# Shaping a minibinder against an aminotransferase domain

The starting design is a 68-residue minibinder that lays its first helix and its C-terminal loop against an aminotransferase class I/classII domain-containing protein. All structures and binding effects described here are inferred by computation, and none has been observed experimentally.

Target sequence: MEHPEITERTVEKYKRRLSILVETLNSLGFNAKMPGGSFFLFVGIPKGIKGGRRFANGEEFSQFLITEMLISTVPWDDVGHYVRFSATFAAKGEEEEARIMQEIKARLSSVEFEF

Starting design: SKEAKKLIKQLERLAKVMKEKFGDEEVDALLAIILSPDSSPEETREAADELVERANSHGFIVLSPYNQ

The two are predicted to dock like this:
């Protein structure tokens, strides 16, 4: 019998990160849902920024995130218009993880998205 | 694979923004390794990791699917 403790610890870490991401995105209106069996969160894109730029697809929203907020995501326009957030990012311990999560929230909160 | 192509495109976008906003010309050498069919999987992985480390130093948050 095997004890996959390393895998279970990693799964718990990524699930915690996903939970925080879902909460943050939903506080901003994204209607994100906790994924059942992956470490990636797919969210539908906003129509644009209130009173500002519009996003036609995941590619445009992803470009906005990386150029204006320095947040690198993966556009996913195969069916619908989505971007993918990953919970598998680099963080050296819980303090850096918390700092990264707070920074994501701060950056995304700097504009008002329209859905 | 389709996912692999999307991830490579993500790294190319990241490198482009690093050059344009931060003048980080070192990313060209890293991209050359990542995109080369002659690079080993280890060489590609190391170059991608270094690209992400440089991006983090500029303030990017890179949501990479393969970071342990």
């Amino acid at each position: 019998m095997e004890h996959p403790e390393i895998t279970e610890r990693t799964v718990e870490k990524y699930k915690r990160r996903l939970s925080i991401l879902v909460e943050t995105l939903n506080s901003l209106g994204f209607n994100a849902k906790m994924p059942g069996g992956s470490f990636f969160l797919f969210v539908g894109i906003p129509k644009g920024i209130k009173g500002g730029r519009r996003f036609a697809n995941g590619e445009e929203f992803s470009q906005f995130l990386i150029t204006e907020m320095l947040i690198s995501t993966v556009p996913w326009d195969d069916v619908g218009h989505y971007v993918r957030f990953s919970a598998t990012f680099a963080a050296k311990g819980e303090e850096e993880e918390a700092r990264i999560m707070q920074e994501i929230k701060a950056r995304l909160s700097s504009v008002e998205f329209e859905f | 694979s389709k996912e692999a192509k999307k991830l490579i495109k993500q790294l190319e976008r990241l490198a482009k923004v690093m050059k344009e906003k931060f003048g980080d010309e070192e990313v060209d050498a890293l991209l050359a390794i990542i995109l080369s069919p002659d690079s080993s999987p280890e060489e590609t992985r190391e170059a991608a990791d270094e690209l992400v480390e440089r991006a983090n130093s500029h303030g990017f948050i890179v949501l990479s699917p393969y970071n342990q």

The binder's first helix runs across the target helix bearing Glu59, Ile66 and Thr67. Its loop pairs backbone to backbone with the target's Leu70 and Ser72, then continues past Phe85, Ser86 and Phe89. Each round edits the best design so far, called the template, and is judged against it.

## Where the loop meets the target's Leu70

Round 1 makes F60W and I61F. The binder's Phe60 rests on the target's Ile66 and Leu70, while Ile61 pairs with the target backbone and lies against Glu103, Ile104 and Arg107. Predicted affinity falls sharply, and the edits are dropped. No reliable pose emerges, though two enlarged neighbours may simply be too bulky here.

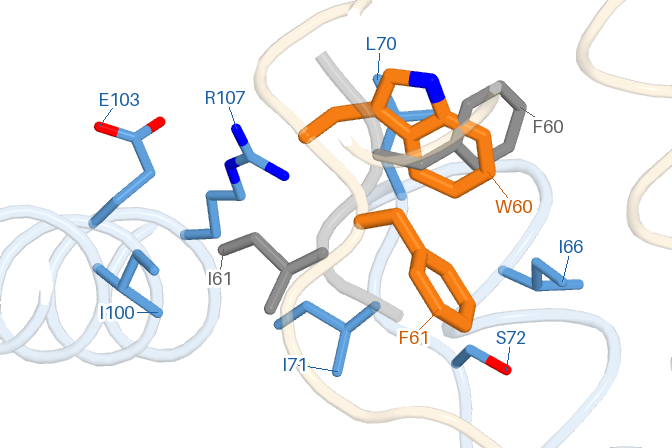
F60W and I61F, with old side chains gray, new ones orange and target residues, including Ile66, Leu70 and Arg107, blue. Here and below, any dashes link polar atoms that lie close in one sampled model; some don't hold up in repeat predictions, and the text doesn't count them.

Round 2 replaces the same two hydrophobic residues through F60T and I61R. The pair is predicted to weaken binding greatly and is rejected. Thr60 reaches only the target's Leu70. Arg61 keeps the backbone pairing and forms a salt bridge with the target's Glu103, but sits near its Arg99 and Arg107. Lost packing and charge repulsion are both plausible costs.

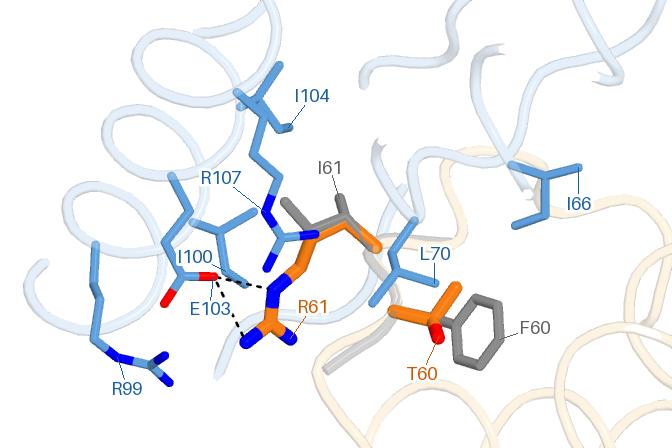
F60T and I61R beside the target's Leu70, Arg99, Glu103 and Arg107.

Round 3 tries F60R and I61V, again replacing the ring on the target's Leu70 and the side chain against its Ile104. This is expected to reduce affinity severely, so the template stands. The pose is too uncertain to interpret, although a charge at position 60 would seem ill suited to its nonpolar surroundings.

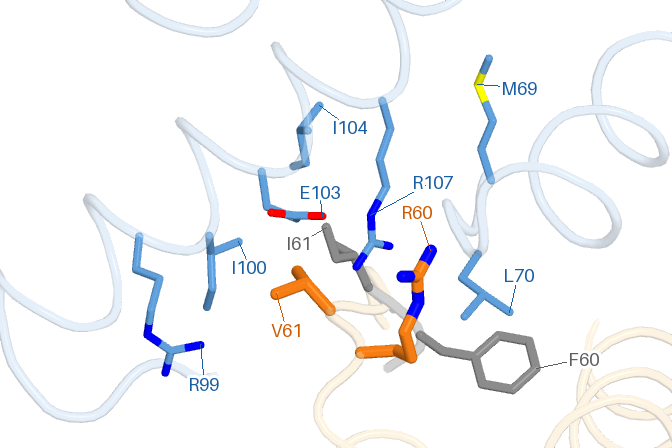
F60R and I61V near the target's Leu70, Ile104 and Arg107.

## The binder's tail and first helix

In round 4, Y66W alters a binder residue whose backbone hydrogen-bonds to the target's Thr88. Predicted affinity is essentially unchanged, and the edit is not kept. Trp66 makes no lasting contact, which suggests that the original bond contributes little.

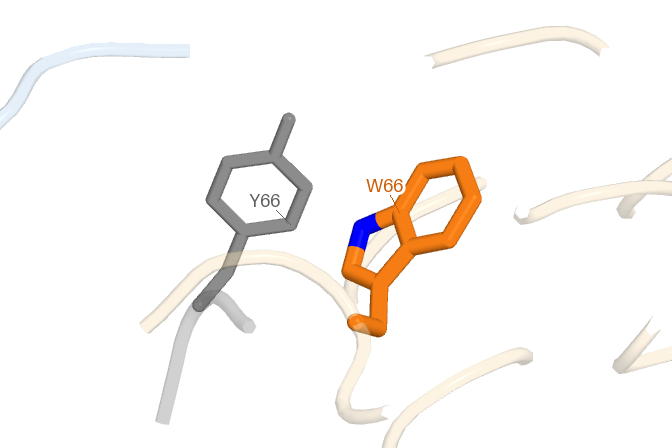
Y66W, with the old binder laid onto the new pose and no target residue near enough to draw.

Round 5 makes Q68E at the binder's last residue, which has no stable contact with the target. Binding is predicted to stay about the same, and Gln68 remains. Glu68 only grazes the target's His3, probably too loosely for its charge to matter.

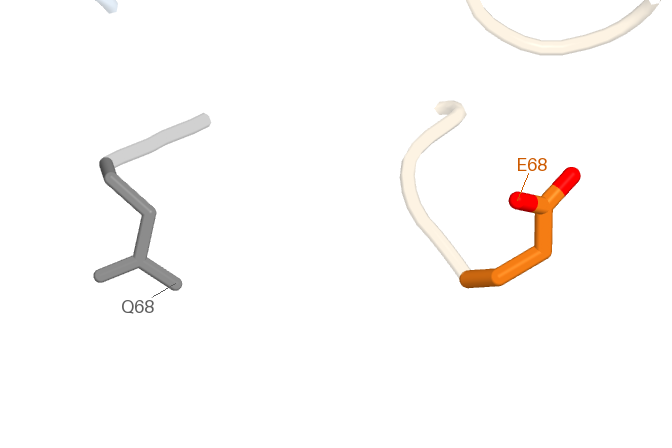
Q68E, with the old binder overlaid on the new pose and no target residue within drawing range.

Round 6 combines K21V and S64T. The binder's Lys21 lies on the target's Thr67 and hydrogen-bonds to its backbone, while the backbone of Ser64 bonds to the target's Ser86 and Thr88. Predicted affinity holds level, and neither edit is adopted. Val21 loses contact, whereas Thr64 settles against the target's Ser72, Thr73 and Val74. The changes may offset each other, or both may be minor.

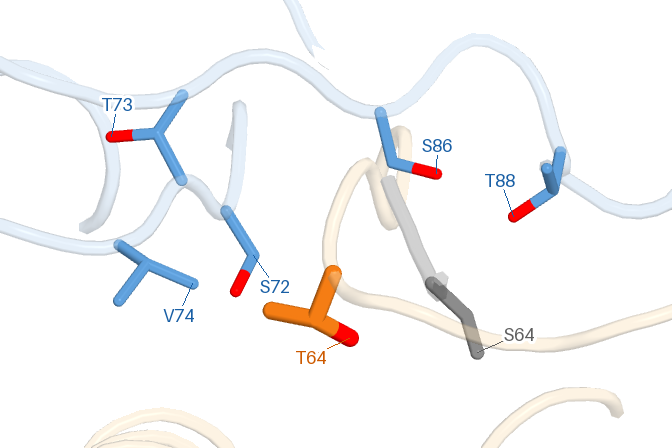
S64T among the target's Ser72, Thr73, Val74, Ser86 and Thr88.

Round 7 brings K2M, R13E and V62N. The binder's Lys2 and Arg13 form salt bridges with the target's Asp78 and Glu59, respectively. Arg13 also bonds to the target's Ser62 and Gln63, and Val62 brushes its Ser72 and Phe89. The set is expected to leave affinity much as it was and is set aside. Both salt bridges vanish, but Glu13 hydrogen-bonds to the target's Gln63 and Asn62 to its Ser72. New backbone bonds from the loop may compensate.

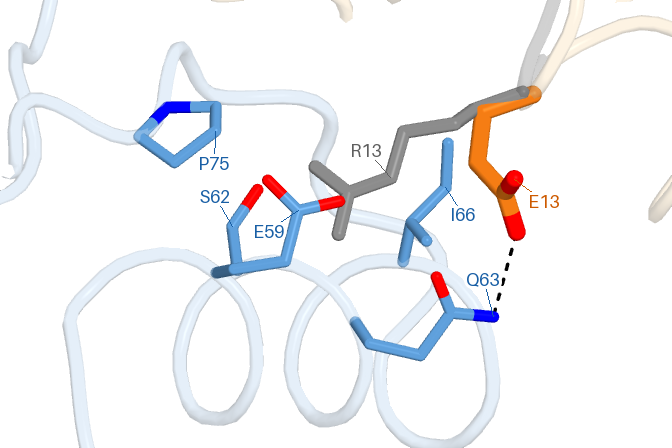
R13E beside the target's Glu59, Ser62 and Gln63.

## The target's surface around Phe85 and Phe89

Round 8 pairs R13M with L63F. The binder's Arg13 makes the polar contacts just described, and Leu63 sits against the target's Phe85, Ser86 and Phe89. The edits are predicted to strengthen binding, and this design becomes the template. Met13 lies along the target's Ser62, Gln63 and Ile66. Phe63 keeps leucine's contacts and also reaches the target's Leu21, Ile71 and Ile104. Fuller occupation of this hydrophobic pocket is an attractive explanation, but the round cannot separate the two edits.

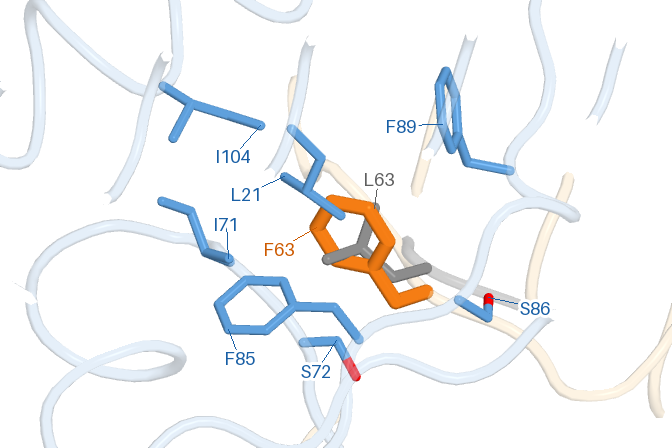
L63F amid the target's Leu21, Ile71, Phe85, Phe89 and Ile104.

Round 9 makes K9R, M13L and F63H. The binder's Lys9 pairs with the target's Glu59, Met13 lies on the same target helix, and Phe63 occupies the pocket. Predicted affinity falls, and the template is retained. Arg9 preserves the salt bridge and Leu13 most of the packing, but His63 touches only the target's Ser86 and loses the backbone pairing with its Ser72. The more polar ring is the likeliest cause, though it is not tested alone.

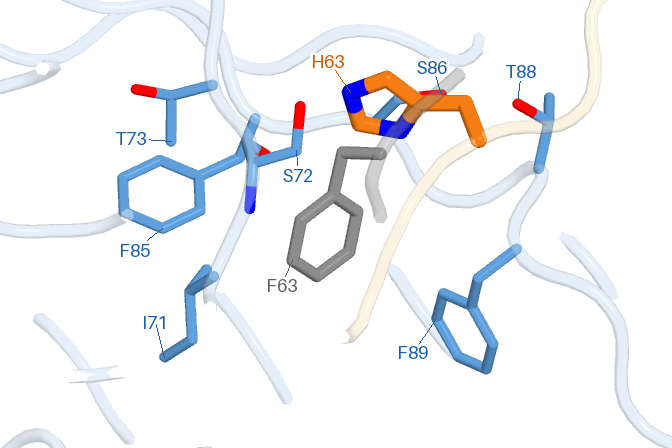
F63H near the target's Ser72, Phe85, Ser86 and Phe89.

Round 10 changes only the pocket-filling ring, with F63I. The edit is predicted to destabilize the complex and is discarded. Ile63 touches the target's Ser72, Phe85 and Ser86 but misses Leu21, Ile71, Phe89 and Ile104. Being hydrophobic is apparently not enough, since this shorter, branched side chain lacks the ring's reach.

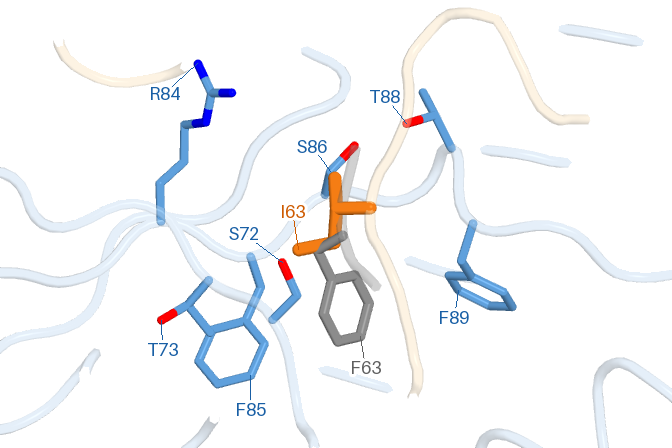
F63I beside the target's Ser72, Phe85 and Ser86.

Round 11 applies K6R, F60L and F63Y. The binder's Lys6 contacts the target's Trp76 and Asp78, Phe60 covers its Ile66 and Leu70, and Phe63 is in the pocket. A large loss of affinity is predicted, and all three are rejected. Arg6 keeps its partners, but Leu60 loses the target's Ile66. Tyr63 lies outside the pocket and hydrogen-bonds to the target's Arg84, perhaps because its hydroxyl is costly to bury. Either loop edit could contribute to the loss.

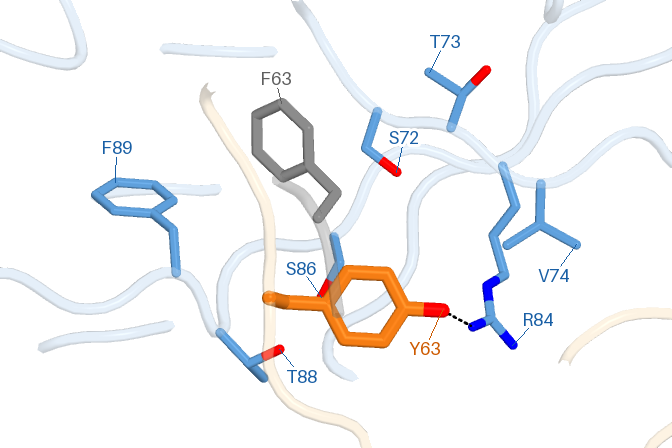
F63Y near the target's Val74, Arg84, Ser86 and Thr88.

## Polar edges and the central loop

Round 12 makes M13K, replacing a side chain that rests on the target's Ser62, Gln63 and Ile66. Predicted affinity rises, and the edit joins the template. Lys13 trades that packing for a salt bridge with the target's Glu59, which plausibly suits this polar edge. Charge may not be the whole story, because the original arginine made the same bridge and glutamate was tolerated in round 7.

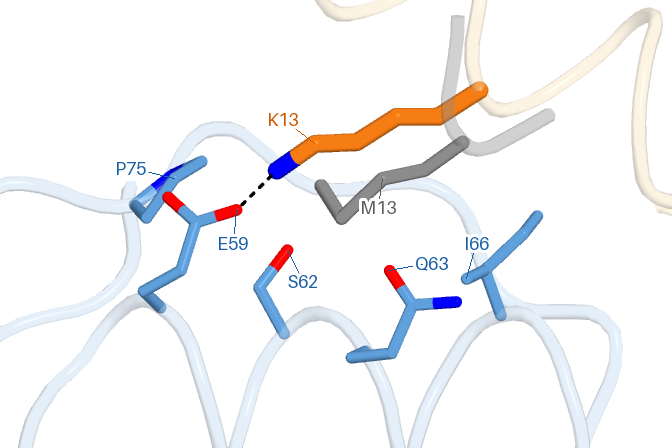
M13K beside the target's Glu59, Ser62, Gln63 and Ile66.

In round 13, S64H replaces the serine whose backbone bonds to the target's Ser86 and Thr88. No appreciable change in binding is predicted, so the template keeps Ser64. His64 hydrogen-bonds to the target's Ser72 and lies against Thr73 and Val74. As with threonine earlier, one set of contacts seems to be exchanged for another of similar worth.

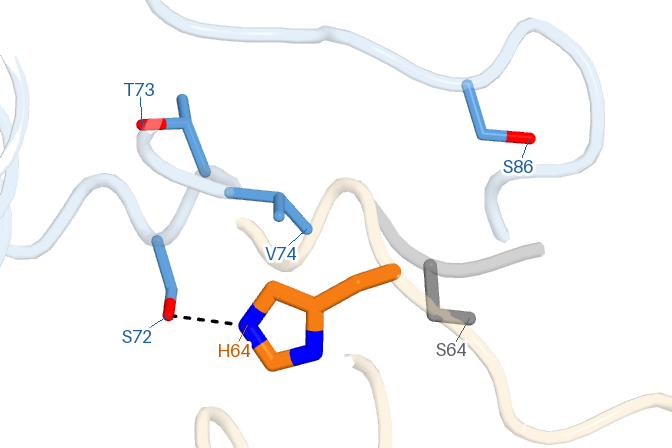
S64H with the target's Ser72, Thr73, Val74 and Ser86.

Round 14 combines E3A, F22H and I61R. The binder's Glu3 pairs with the target's Arg84, Phe22 leans on its Leu70, and Ile61 lies against its Ile100, Glu103, Ile104 and Arg107. The trio is expected to reduce affinity drastically and is abandoned. Ala3 loses the salt bridge, and His22 scarcely reaches Leu70. Arg61 again pairs with the target's Glu103 close to the positive Arg107. This echo of round 2 points toward repulsion, although other edits accompany it both times.

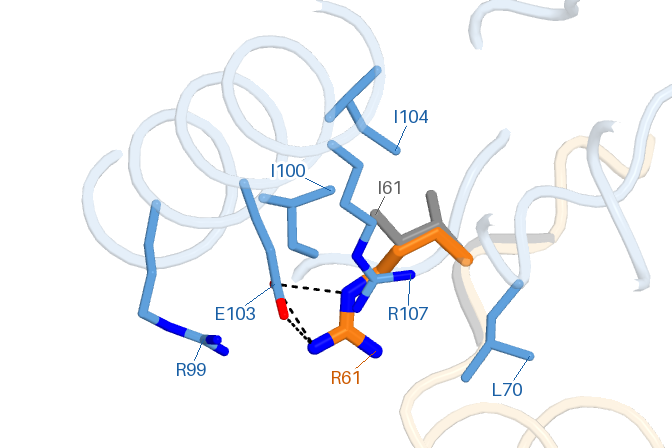
I61R among the target's Ile100, Glu103, Ile104 and Arg107.

## The binder's other helices and the main contact face

Round 15 introduces A29P in the binder's second helix, at a position with no persistent target contact. Predicted affinity barely moves, and the edit is left out. Pro29 also stays clear of the target, and any strain it puts on the helix does not seem to reach the interface.

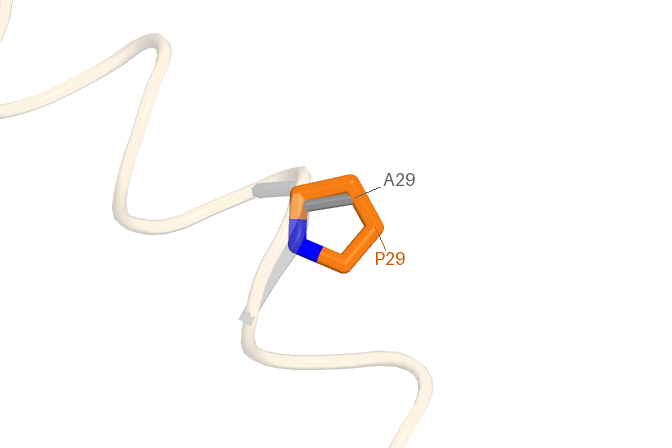
A29P, with no target residue close enough to show.

Round 16 makes Q10F, F60W and S64N. The binder's Gln10 bonds to the target's Ser72 and touches Val74, Phe60 covers its Ile66 and Leu70, and Ser64 bonds to its Ser86 and Thr88. Together they are predicted to destabilize the complex greatly, and none is kept. Phe10 exchanges a hydrogen bond for packing, while Trp60 and Asn64 retain their predecessors' partners. The binder's Phe22 and Pro65 lose contacts with the target's Leu70 and Phe40, respectively. Crowding is possible, but the contacts do not explain so large a drop.

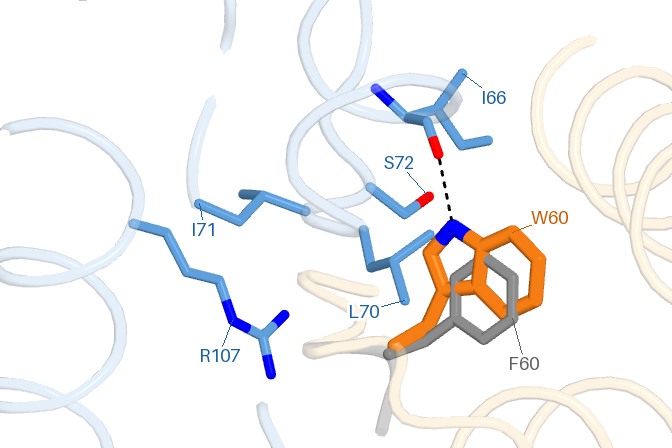
F60W near the target's Ile66, Leu70 and Arg107.

Round 17 tries A32R, N56R and S64H. The binder's Ala32 has no regular target partner, Asn56 on the third helix just brushes the target's Ala90, and Ser64 makes its usual backbone bonds. The combination is expected to enhance affinity and becomes the template. Arg32 stays out of contact, and His64 sits as in round 13. Arg56 rests on the target's Ala90 and forms a salt bridge with its Glu96. Since S64H alone was neutral, this new charge pair is the most likely source of the gain, though N56R is not isolated.

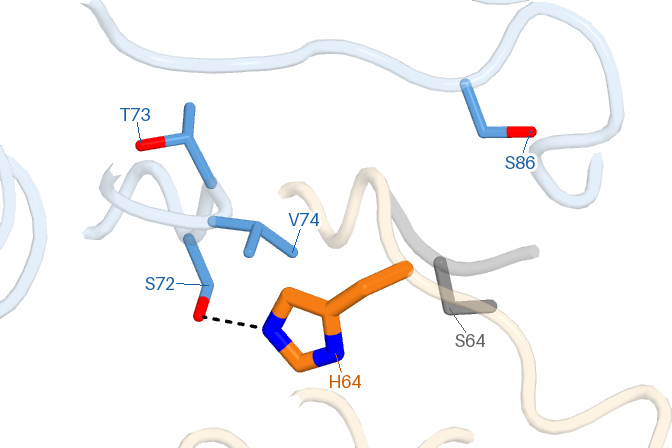
S64H against the target's Ser72, Thr73 and Val74.

Round 18 makes Q10L, K21L and F63V. The binder's Gln10 and Lys21 hydrogen-bond to the target backbone at Thr73 and Thr67, respectively, and Phe63 fills the pocket. Predicted affinity drops steeply, leaving the template in place. Both leucines keep some packing but lose those bonds. Val63 holds the backbone pairing and touches the target's Phe85 and Phe89, yet falls short of Leu21, Ile71 and Ile104. An underfilled pocket probably adds to the polar losses.

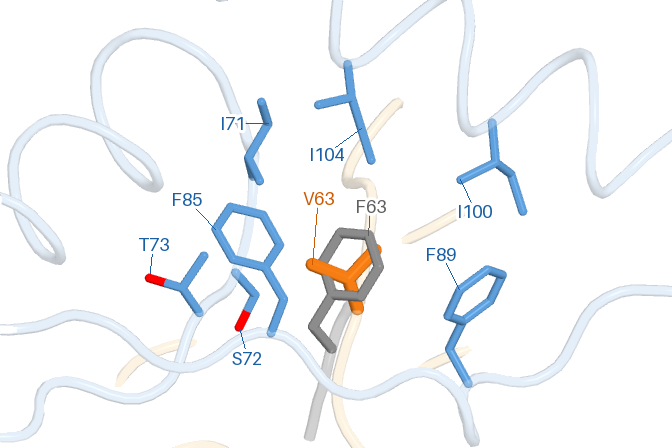
F63V with the target's Ile71, Phe85, Phe89 and Ile104.

Round 19 pairs L7Y with F63Y. The binder's Leu7 only skims the target's Arg84, while Phe63 packs in the pocket and pairs with the target backbone at Ser72 and Ser86. The edits are predicted to weaken binding severely and are not adopted. Tyr7 finds no lasting partner. Tyr63 again leaves the pocket for the target's Arg84, and loses the backbone pairing. The repeat supports the inference that this pocket disfavors a hydroxyl.

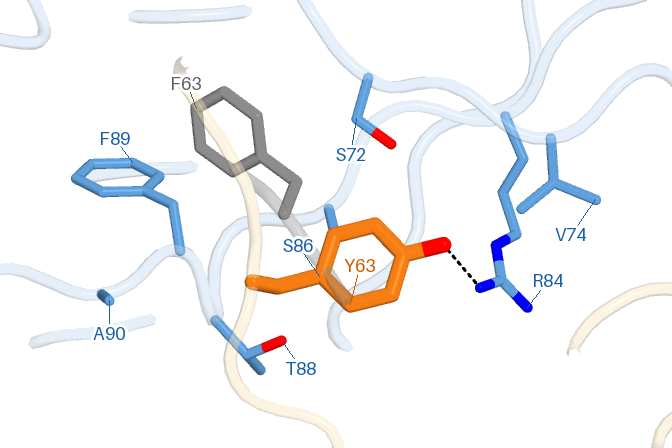
F63Y near the target's Arg84, Ser86 and Phe89, with the old binder laid onto the new pose.

## The resulting complex

The best design overall comes from round 17 and differs from the start by R13K, A32R, N56R, L63F and S64H. Its interface is modelled with confidence, and its predicted binding is far stronger than that of the starting design.

Final design: SKEAKKLIKQLEKLAKVMKEKFGDEEVDALLRIILSPDSSPEETREAADELVERARSHGFIVFHPYNQ

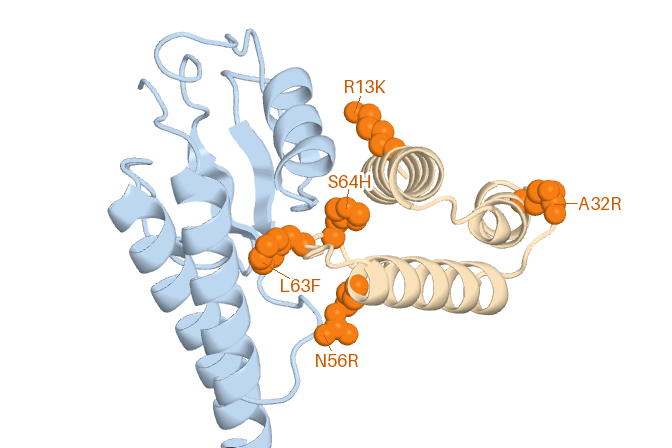
The whole final complex, with the target pale blue, the binder pale orange and side chains that differ from the start as orange spheres.

## What this target wants

The predictions favor a binder loop that pairs with the target backbone at Leu70, Ser72 and Ser86 and presents well-fitted hydrophobic side chains. The clearest preference is phenylalanine at binder position 63, reaching the target's Leu21, Ile71, Phe85, Phe89 and Ile104. Isoleucine there lowers predicted affinity, as does every combination containing valine, histidine or tyrosine. The binder's Phe60 and Ile61 also look worth preserving, since all designs altering either fare much worse, though never as single edits.

Around this core, the predictions favor lysine at binder position 13, facing the target's Glu59, and probably arginine at 56, facing its Glu96. The binder's Gln10 supplies a hydrogen bond that may be worth keeping, while position 64 tolerates serine, threonine or histidine. Edits at binder positions 29, 66 and 68 make little computed difference. The changes to avoid are a smaller or more polar side chain in the pocket, extra bulk at positions 60 and 61, and a positive charge beside the target's Arg107.